The target is cytochrome c oxidase assembly factor 6 homolog, from therian mammals.

Target sequence: VDSLSPLGMAAPSMKERQACWGARDEYWKCLDENTEDASKCKKLRSSFESSCPQQWIKYFDKRRDYLKFKEKFEAGDFQPSKMTAQS

Starting minibinder sequence: NPEAEERARLEMLLAEELIKILDLRKILRKLPKEIEGKDEEGKEMIIKMIRKMFKFMDKVEKAEDKIALYEEAMEVVKDAEDVVKEVIKRNQ

Co-folded model of the target and the binder:
Amino acid sequence: VDSLSPLGMAAPSMKERQACWGARDEYWKCLDENTEDASKCKKLRSSFESSCPQQWIKYFDKRRDYLKFKEKFEAGDFQPSKMTAQS
Amino acid sequence: NPEAEERARLEMLLAEELIKILDLRKILRKLPKEIEGKDEEGKEMIIKMIRKMFKFMDKVEKAEDKIALYEEAMEVVKDAEDVVKEVIKRNQ
Repeated sequence: VDSLSPLGMAAPSMKERQACWGARDEYWKCLDENTEDASKCKKLRSSFESSCPQQWIKYFDKRRDYLKFKEKFEAGDFQPSKMTAQS
Repeated sequence: NPEAEERARLEMLLAEELIKILDLRKILRKLPKEIEGKDEEGKEMIIKMIRKMFKFMDKVEKAEDKIALYEEAMEVVKDAEDVVKEVIKRNQ
């Protein structure tokens, strides 16, 4: 009753970040486990959309596309070839 | 709640800059093919910029206080735009 504040004071920005980014992580994990089949992850998509501001949803969708092709960049070669993202 | 509203606003502004970074990266991915064999220094500038953008986005992912990175995000956007402009100018 008397000590609700210490966690709230130390982590209010962290908790807000964890809600949105955590929901993203759960949704992305579902996509990873289901070969990018979003129809199997609808509940988690809805949670993600309700937990994050719309601009972050837009950014995260674009970032996931980016990450799917990141492996070529980590091989040390920039590959400007015809291997393009679908979106 | 004014504090939460300002925080939400700053997070939205950061997300908009990150979206610009990803859009500029798509442009920067395509330019090396257009200048291949013509401007190897321009190609190197593009590769360095893409690596910088990649490292910055990873920094955002790991940061505890992400909105503190908003000004740096604007600088990365500006740097990427400058690289695009310089490469186009060198090859017109």

All structures and outcomes described here are computed predictions, plausible but untested by experiment.

The starting design serves as the initial baseline. The first variant has histidine in place of the binder's Glu64, a loop residue joined to target Arg17 by a backbone hydrogen bond. Predicted affinity decreases. His64 rests against target Met14 instead, and that contact probably does not make up for the lost bond.

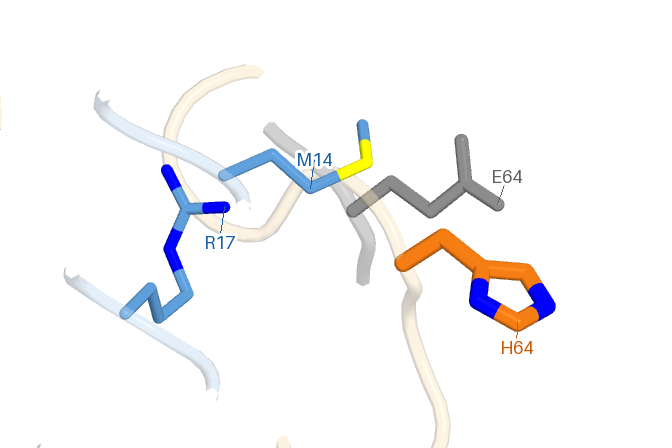
Histidine (orange) in place of Glu64 (gray), with target Met14 and Arg17 in blue. Each close-up shows one of several predicted models, with close polar atoms joined by dashes; the description keeps to bonds found in a majority of the models.

Glutamine in place of Glu16 alters a helix 1 residue that lies against target Gln55 and hydrogen bonds to it. Predicted affinity is essentially unchanged, and the baseline stays. Gln16 keeps the packing without the hydrogen bond, which suggests that the bond contributes little.

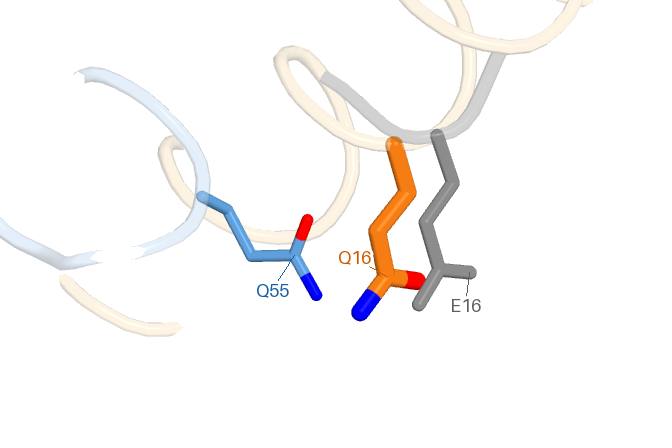
Glutamine in place of Glu16, with target Gln55.

Further along helix 1, Asp23 forms a salt bridge with target Lys62. With leucine in place of Asp23, predicted affinity is much lower. No reliable pose emerges, but leucine cannot pair with a charge, so loss of the salt bridge is a likely cause.

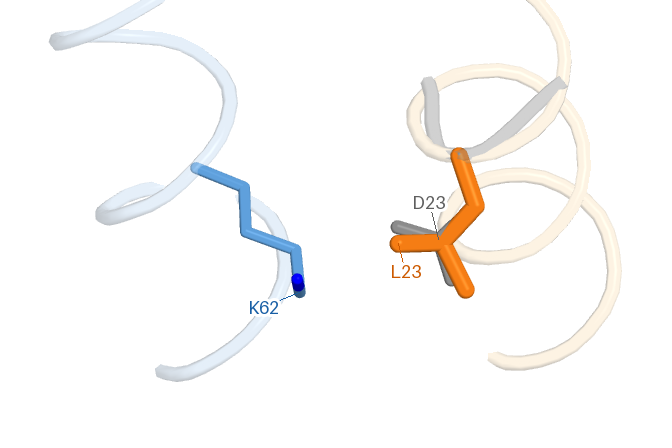
Leucine in place of Asp23, overlaid on the baseline pose, with target Lys62.

The next variant puts glutamate in place of Leu18, which sits in helix 1 against target Trp56 and Tyr59. It comes out far behind in the prediction. Its placement on the target is uncertain; burying a carboxylate against these aromatic rings would presumably cost both hydration and hydrophobic packing.

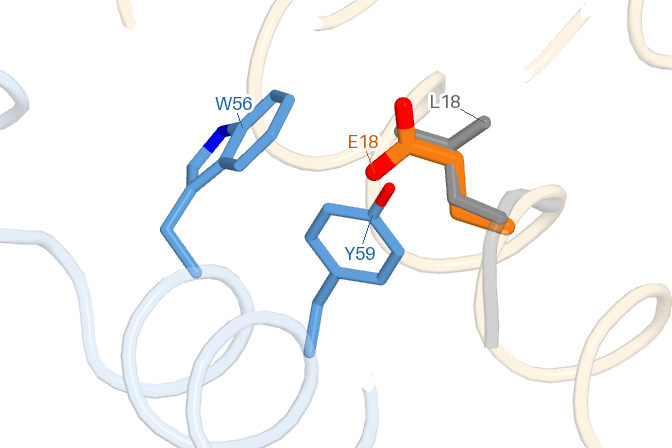
Glutamate in place of Leu18, overlaid on the baseline pose, with target Trp56 and Tyr59.

In helix 2, the binder's Met57 contacts target Tyr66. Tyrosine in place of Met57 decreases predicted affinity sharply. The new contacts cannot be assigned with confidence, though a broad, rigid ring may not fit where the flexible methionine does.

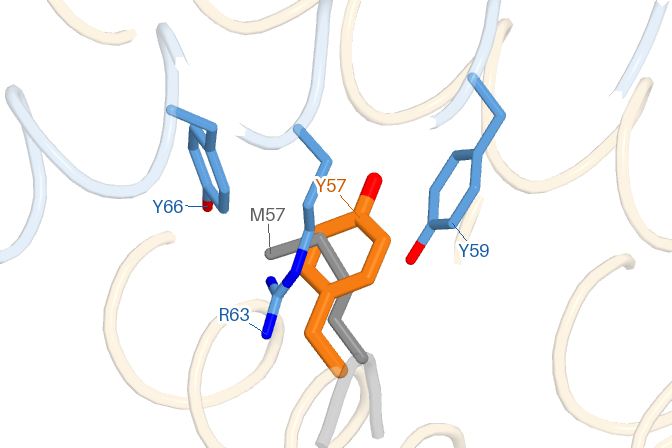
Tyrosine in place of Met57, with target Tyr59, Arg63 and Tyr66.

Methionine in place of Leu22 changes a helix 1 side chain nestled among target Tyr59, Lys62, Arg63 and Tyr66. Predicted affinity is lower, and the model settles on no dependable pose. Both residues are hydrophobic, so the site may prefer the compact, branched shape of leucine.

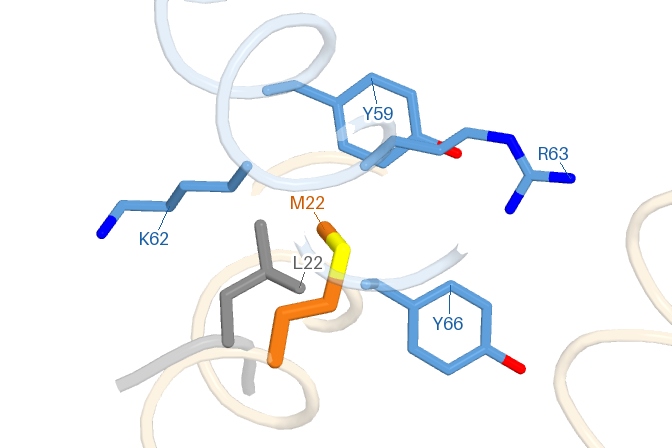
Methionine in place of Leu22, with target Tyr59, Lys62, Arg63 and Tyr66.

Glu61, in binder helix 2, touches target Trp21 and forms salt bridges with target Arg24 and Arg63. The variant with asparagine in place of Glu61 comes out behind in the prediction. Its pose is unresolved, but a shorter, neutral side chain is probably a poorer partner for the arginines.

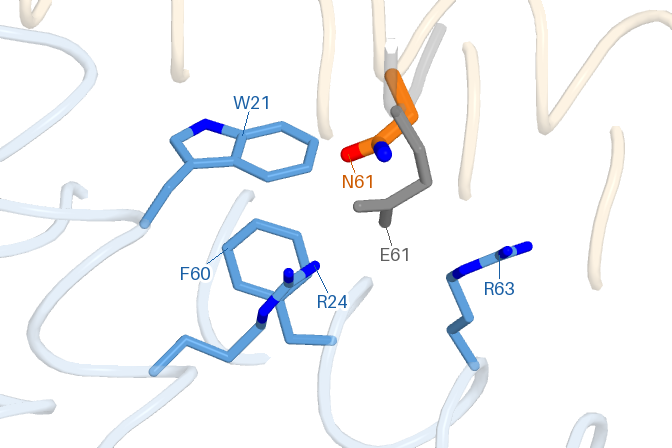
Asparagine in place of Glu61, overlaid on the baseline pose, with target Trp21, Arg24, Phe60 and Arg63.

Also in helix 2, Phe54 lies against target Tyr66, Lys70 and Phe73. With isoleucine in place of Phe54, predicted affinity increases greatly, and this variant becomes the baseline. Ile54 touches the same residues, while binder Asp58 comes near the like charge of target Glu74 and binder Glu61 loses contact with target Trp21. These changes do not explain the gain; the smaller side chain may simply fit the target helix more comfortably.

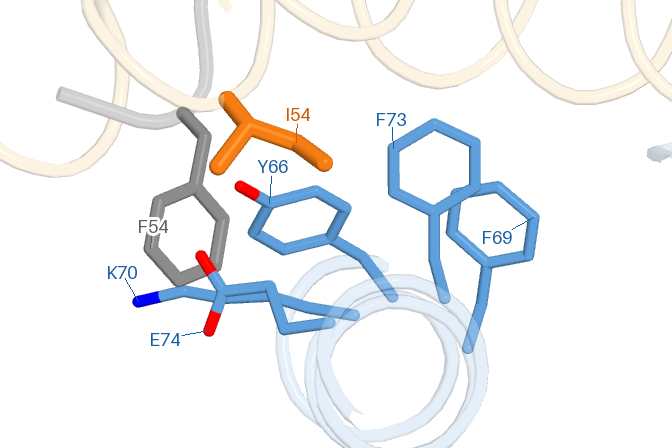
Isoleucine in place of Phe54, with target Tyr66, Phe69, Lys70, Phe73 and Glu74.

Leucine in place of Ala15 enlarges a helix 1 residue that contacts target Gln55 and Trp56. The variant comes out about level with the Ile54 baseline in the prediction and is not retained. Leu15 additionally reaches target Tyr59, and the pose shifts. Binder Leu24 meets target Tyr66 and Phe69, while binder Leu14 leaves target Trp56 and binder Glu11 loses its backbone hydrogen bond to that tryptophan. Gains and losses appear to cancel.

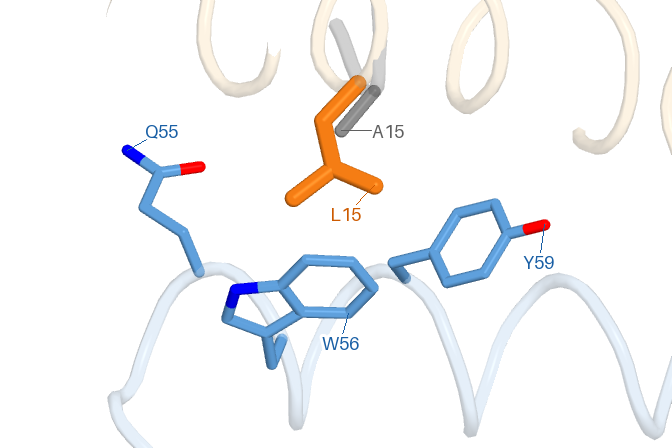
Leucine in place of Ala15, with the baseline binder overlaid on the new pose beside target Gln55, Trp56 and Tyr59.

Isoleucine in place of Ala15 brings a differently branched side chain to the same site by target Gln55 and Trp56. Predicted affinity again holds steady, so alanine stays. Ile15 contacts target Trp56 and Tyr59 but not Gln55, and the pose shifts with a similar exchange of contacts. Added bulk here seems to reposition the binder without net benefit.

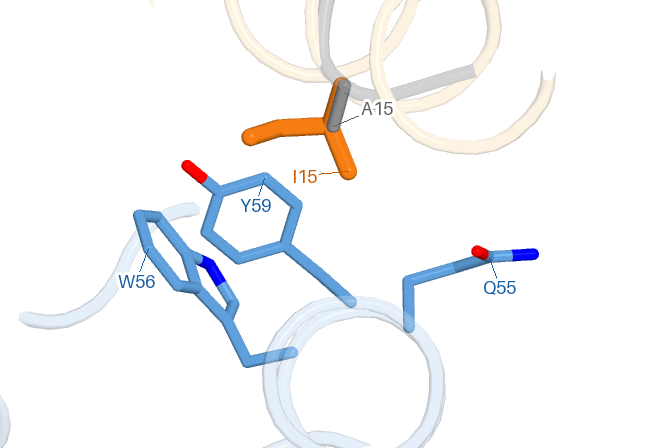
Isoleucine in place of Ala15, with the baseline binder overlaid on the new pose beside target Gln55, Trp56 and Tyr59.

Near the end of helix 1, Pro32 touches target Pro80 in the current baseline. With alanine in place of Pro32, predicted affinity is higher, and the mutation joins Ile54 in the baseline. Ala32 contacts target Phe78 as well as Pro80. Binder Arg25 gains a hydrogen bond to the backbone of target Ser87, and binder Arg29 bonds to the backbone of target Met83 and Thr84. Proline disrupts helical hydrogen bonding, so alanine may give a more regular helix that better engages the target's C-terminal tail.

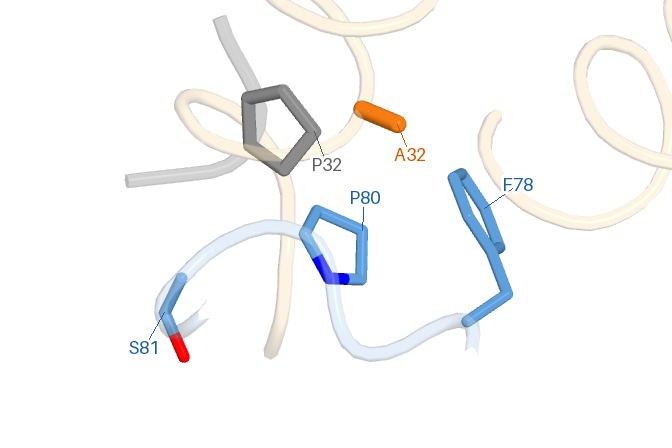
Alanine in place of Pro32, with target Phe78, Pro80 and Ser81.

Besides its bond to target Ser87, Arg25 of helix 1 lies along target Tyr66 and Phe69. Valine in place of Arg25 leaves the variant far behind in the prediction. Val25 keeps only the Phe69 contact, and binder Arg29 loses its bonds to target Met83 and Thr84. The long arginine probably both covers the aromatic surface and helps hold the tail in position.

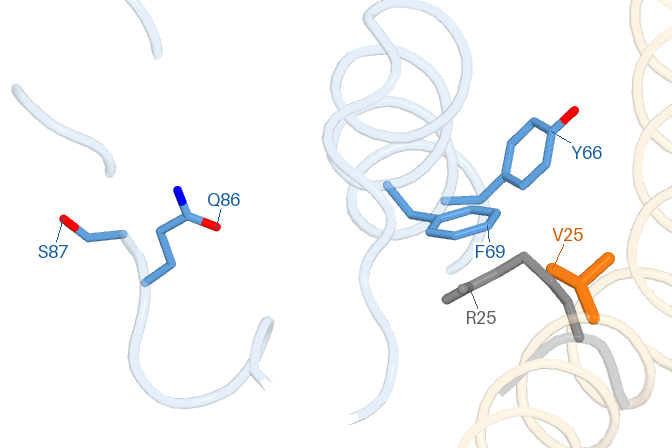
Valine in place of Arg25, with target Tyr66, Phe69, Gln86 and Ser87.

Methionine in place of Lys43 removes a charge from a helix 2 residue that rests on target Pro80. There is little change in predicted affinity, and the baseline stands. Met43 only grazes target Phe78 and Pro80, while binder Glu36 picks up a contact with that proline. The position appears to be peripheral.

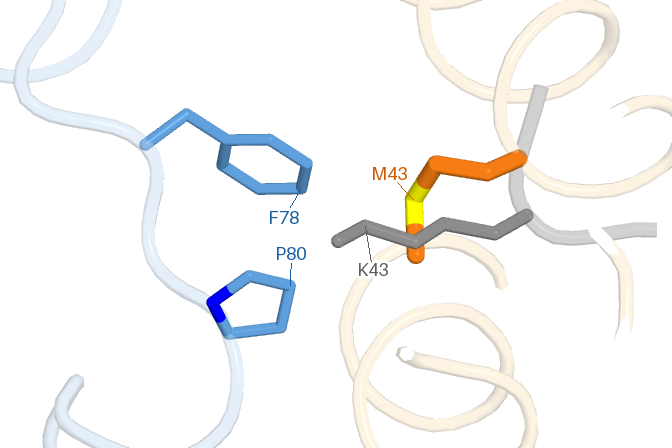
Methionine in place of Lys43, with target Phe78 and Pro80.

Ile19, in binder helix 1, fits against target Lys58, Tyr59 and Lys62. With aspartate in place of Ile19, predicted affinity decreases. Asp19 forms salt bridges with both lysines but no longer touches the tyrosine. Hydrophobic coverage of that ring is apparently worth more than charge pairing with flexible lysines.

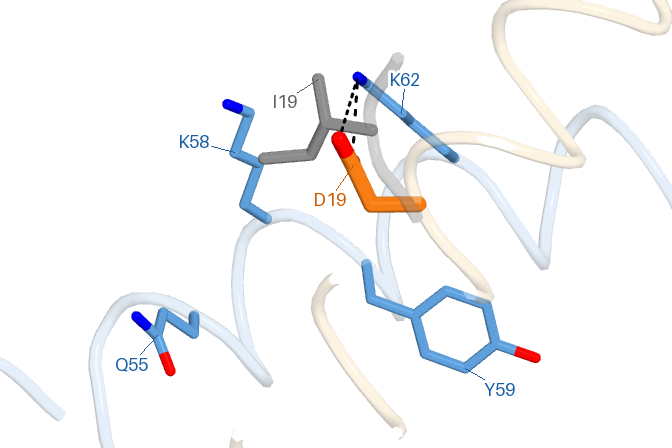
Aspartate in place of Ile19, with target Gln55, Lys58, Tyr59 and Lys62.

Another variant has glutamate in place of Met57, which in this baseline contacts target Tyr59 and Tyr66. Predicted affinity is far lower. Glu57 trades those contacts for a salt bridge with target Arg63, the pose shifts, and binder Arg25 and Arg29 lose hydrogen bonds to the target's tail. Together with the tyrosine variant, this suggests a need for a slender, nonpolar side chain.

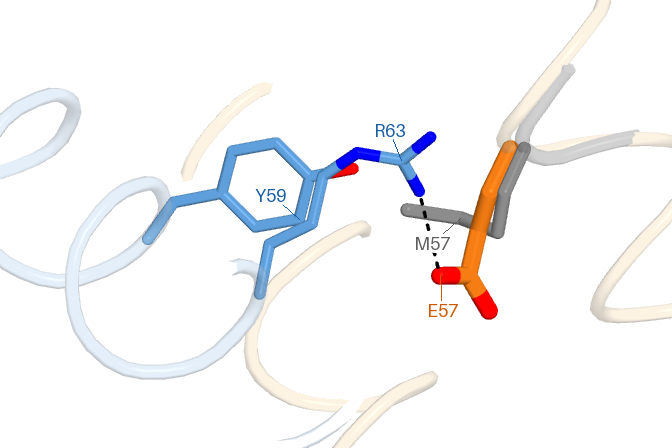
Glutamate in place of Met57, with the baseline binder overlaid on the new pose beside target Tyr59 and Arg63.

Glutamine in place of Glu3 neutralizes a residue at the start of helix 1 that has no consistent contact with the target. The prediction puts it about even with the baseline, which is kept. Gln3 also finds no stable partner, the likely reason that its charge matters little.

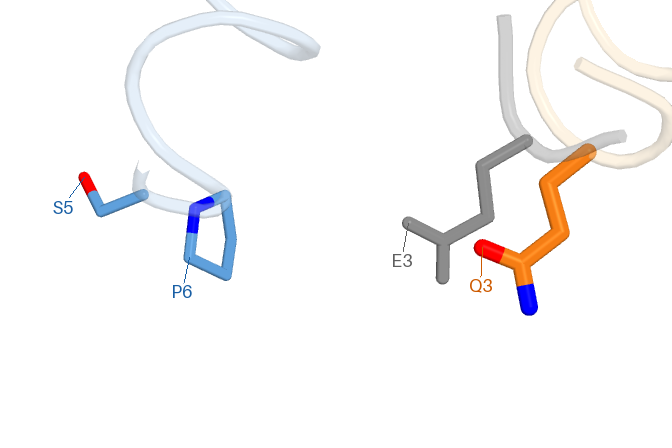
Glutamine in place of Glu3, with target Ser5 and Pro6.

Aspartate in place of Glu61 shortens the helix 2 side chain that pairs with target Arg24 and Arg63 and rests against the latter. Predicted affinity decreases steeply. Asp61 retains only the salt bridge to Arg63. Since the similarly short asparagine also falls behind, reach seems to matter here, and negative charge alone appears insufficient.

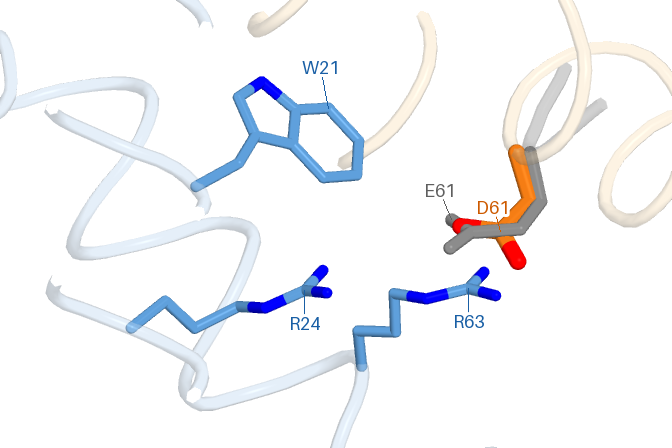
Aspartate in place of Glu61, with target Trp21, Arg24 and Arg63.

Ile50, in binder helix 2, sits against target Phe69 and Phe73. The variant with threonine in place of Ile50 comes out behind in the prediction. Thr50 makes no lasting contact with the target, and binder Arg25, Arg29 and Ala32 lose contacts with target Ser87, Thr84 and Pro80, respectively. The smaller, more polar side chain probably leaves the phenylalanines less covered and loosens the adjoining tail.

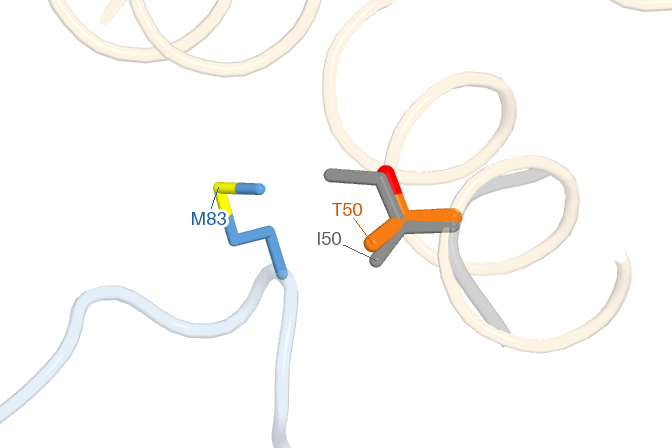
Threonine in place of Ile50, with the baseline binder overlaid on the new pose and target Met83 shown.

The best design overall carries isoleucine in place of Phe54 and alanine in place of Pro32. Its predicted affinity is much higher than that of the starting design, and its interface is modelled with confidence.

Final sequence: NPEAEERARLEMLLAEELIKILDLRKILRKLAKEIEGKDEEGKEMIIKMIRKMIKFMDKVEKAEDKIALYEEAMEVVKDAEDVVKEVIKRNQ

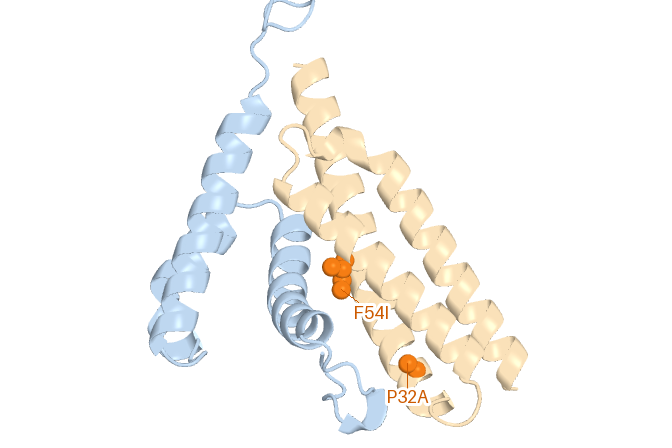
The final complex, with the target in pale blue, the binder in pale orange, and the side chains of binder Ala32 and Ile54 as orange spheres.

Against this target, the predictions favor aliphatic side chains of the right shape along the aromatic surface formed by target Trp56, Tyr59, Tyr66, Phe69 and Phe73. Binder Leu18, Ile19 and Leu22 cover it from helix 1, and Ile50, Ile54 and Met57 from helix 2. Around this core, they favor binder Asp23 opposite target Lys62 and a full-length glutamate at binder position 61 to reach target Arg24 and Arg63. They also favor alanine at binder position 32 and arginine at 25, which together with binder Arg29 appear to support hydrogen bonding to the backbone of the target's tail.

The predictions disfavor acidic or polar residues in the binder's hydrophobic contact patch, even where they form new salt bridges. They likewise disfavor the aromatic rings modelled at binder positions 54 and 57, methionine at 22, leucine at 23, proline at 32, and shorter side chains at 25 and 61. Binder positions 3, 15, 16 and 43 tolerate the mutations tried, with no clear gain in predicted affinity.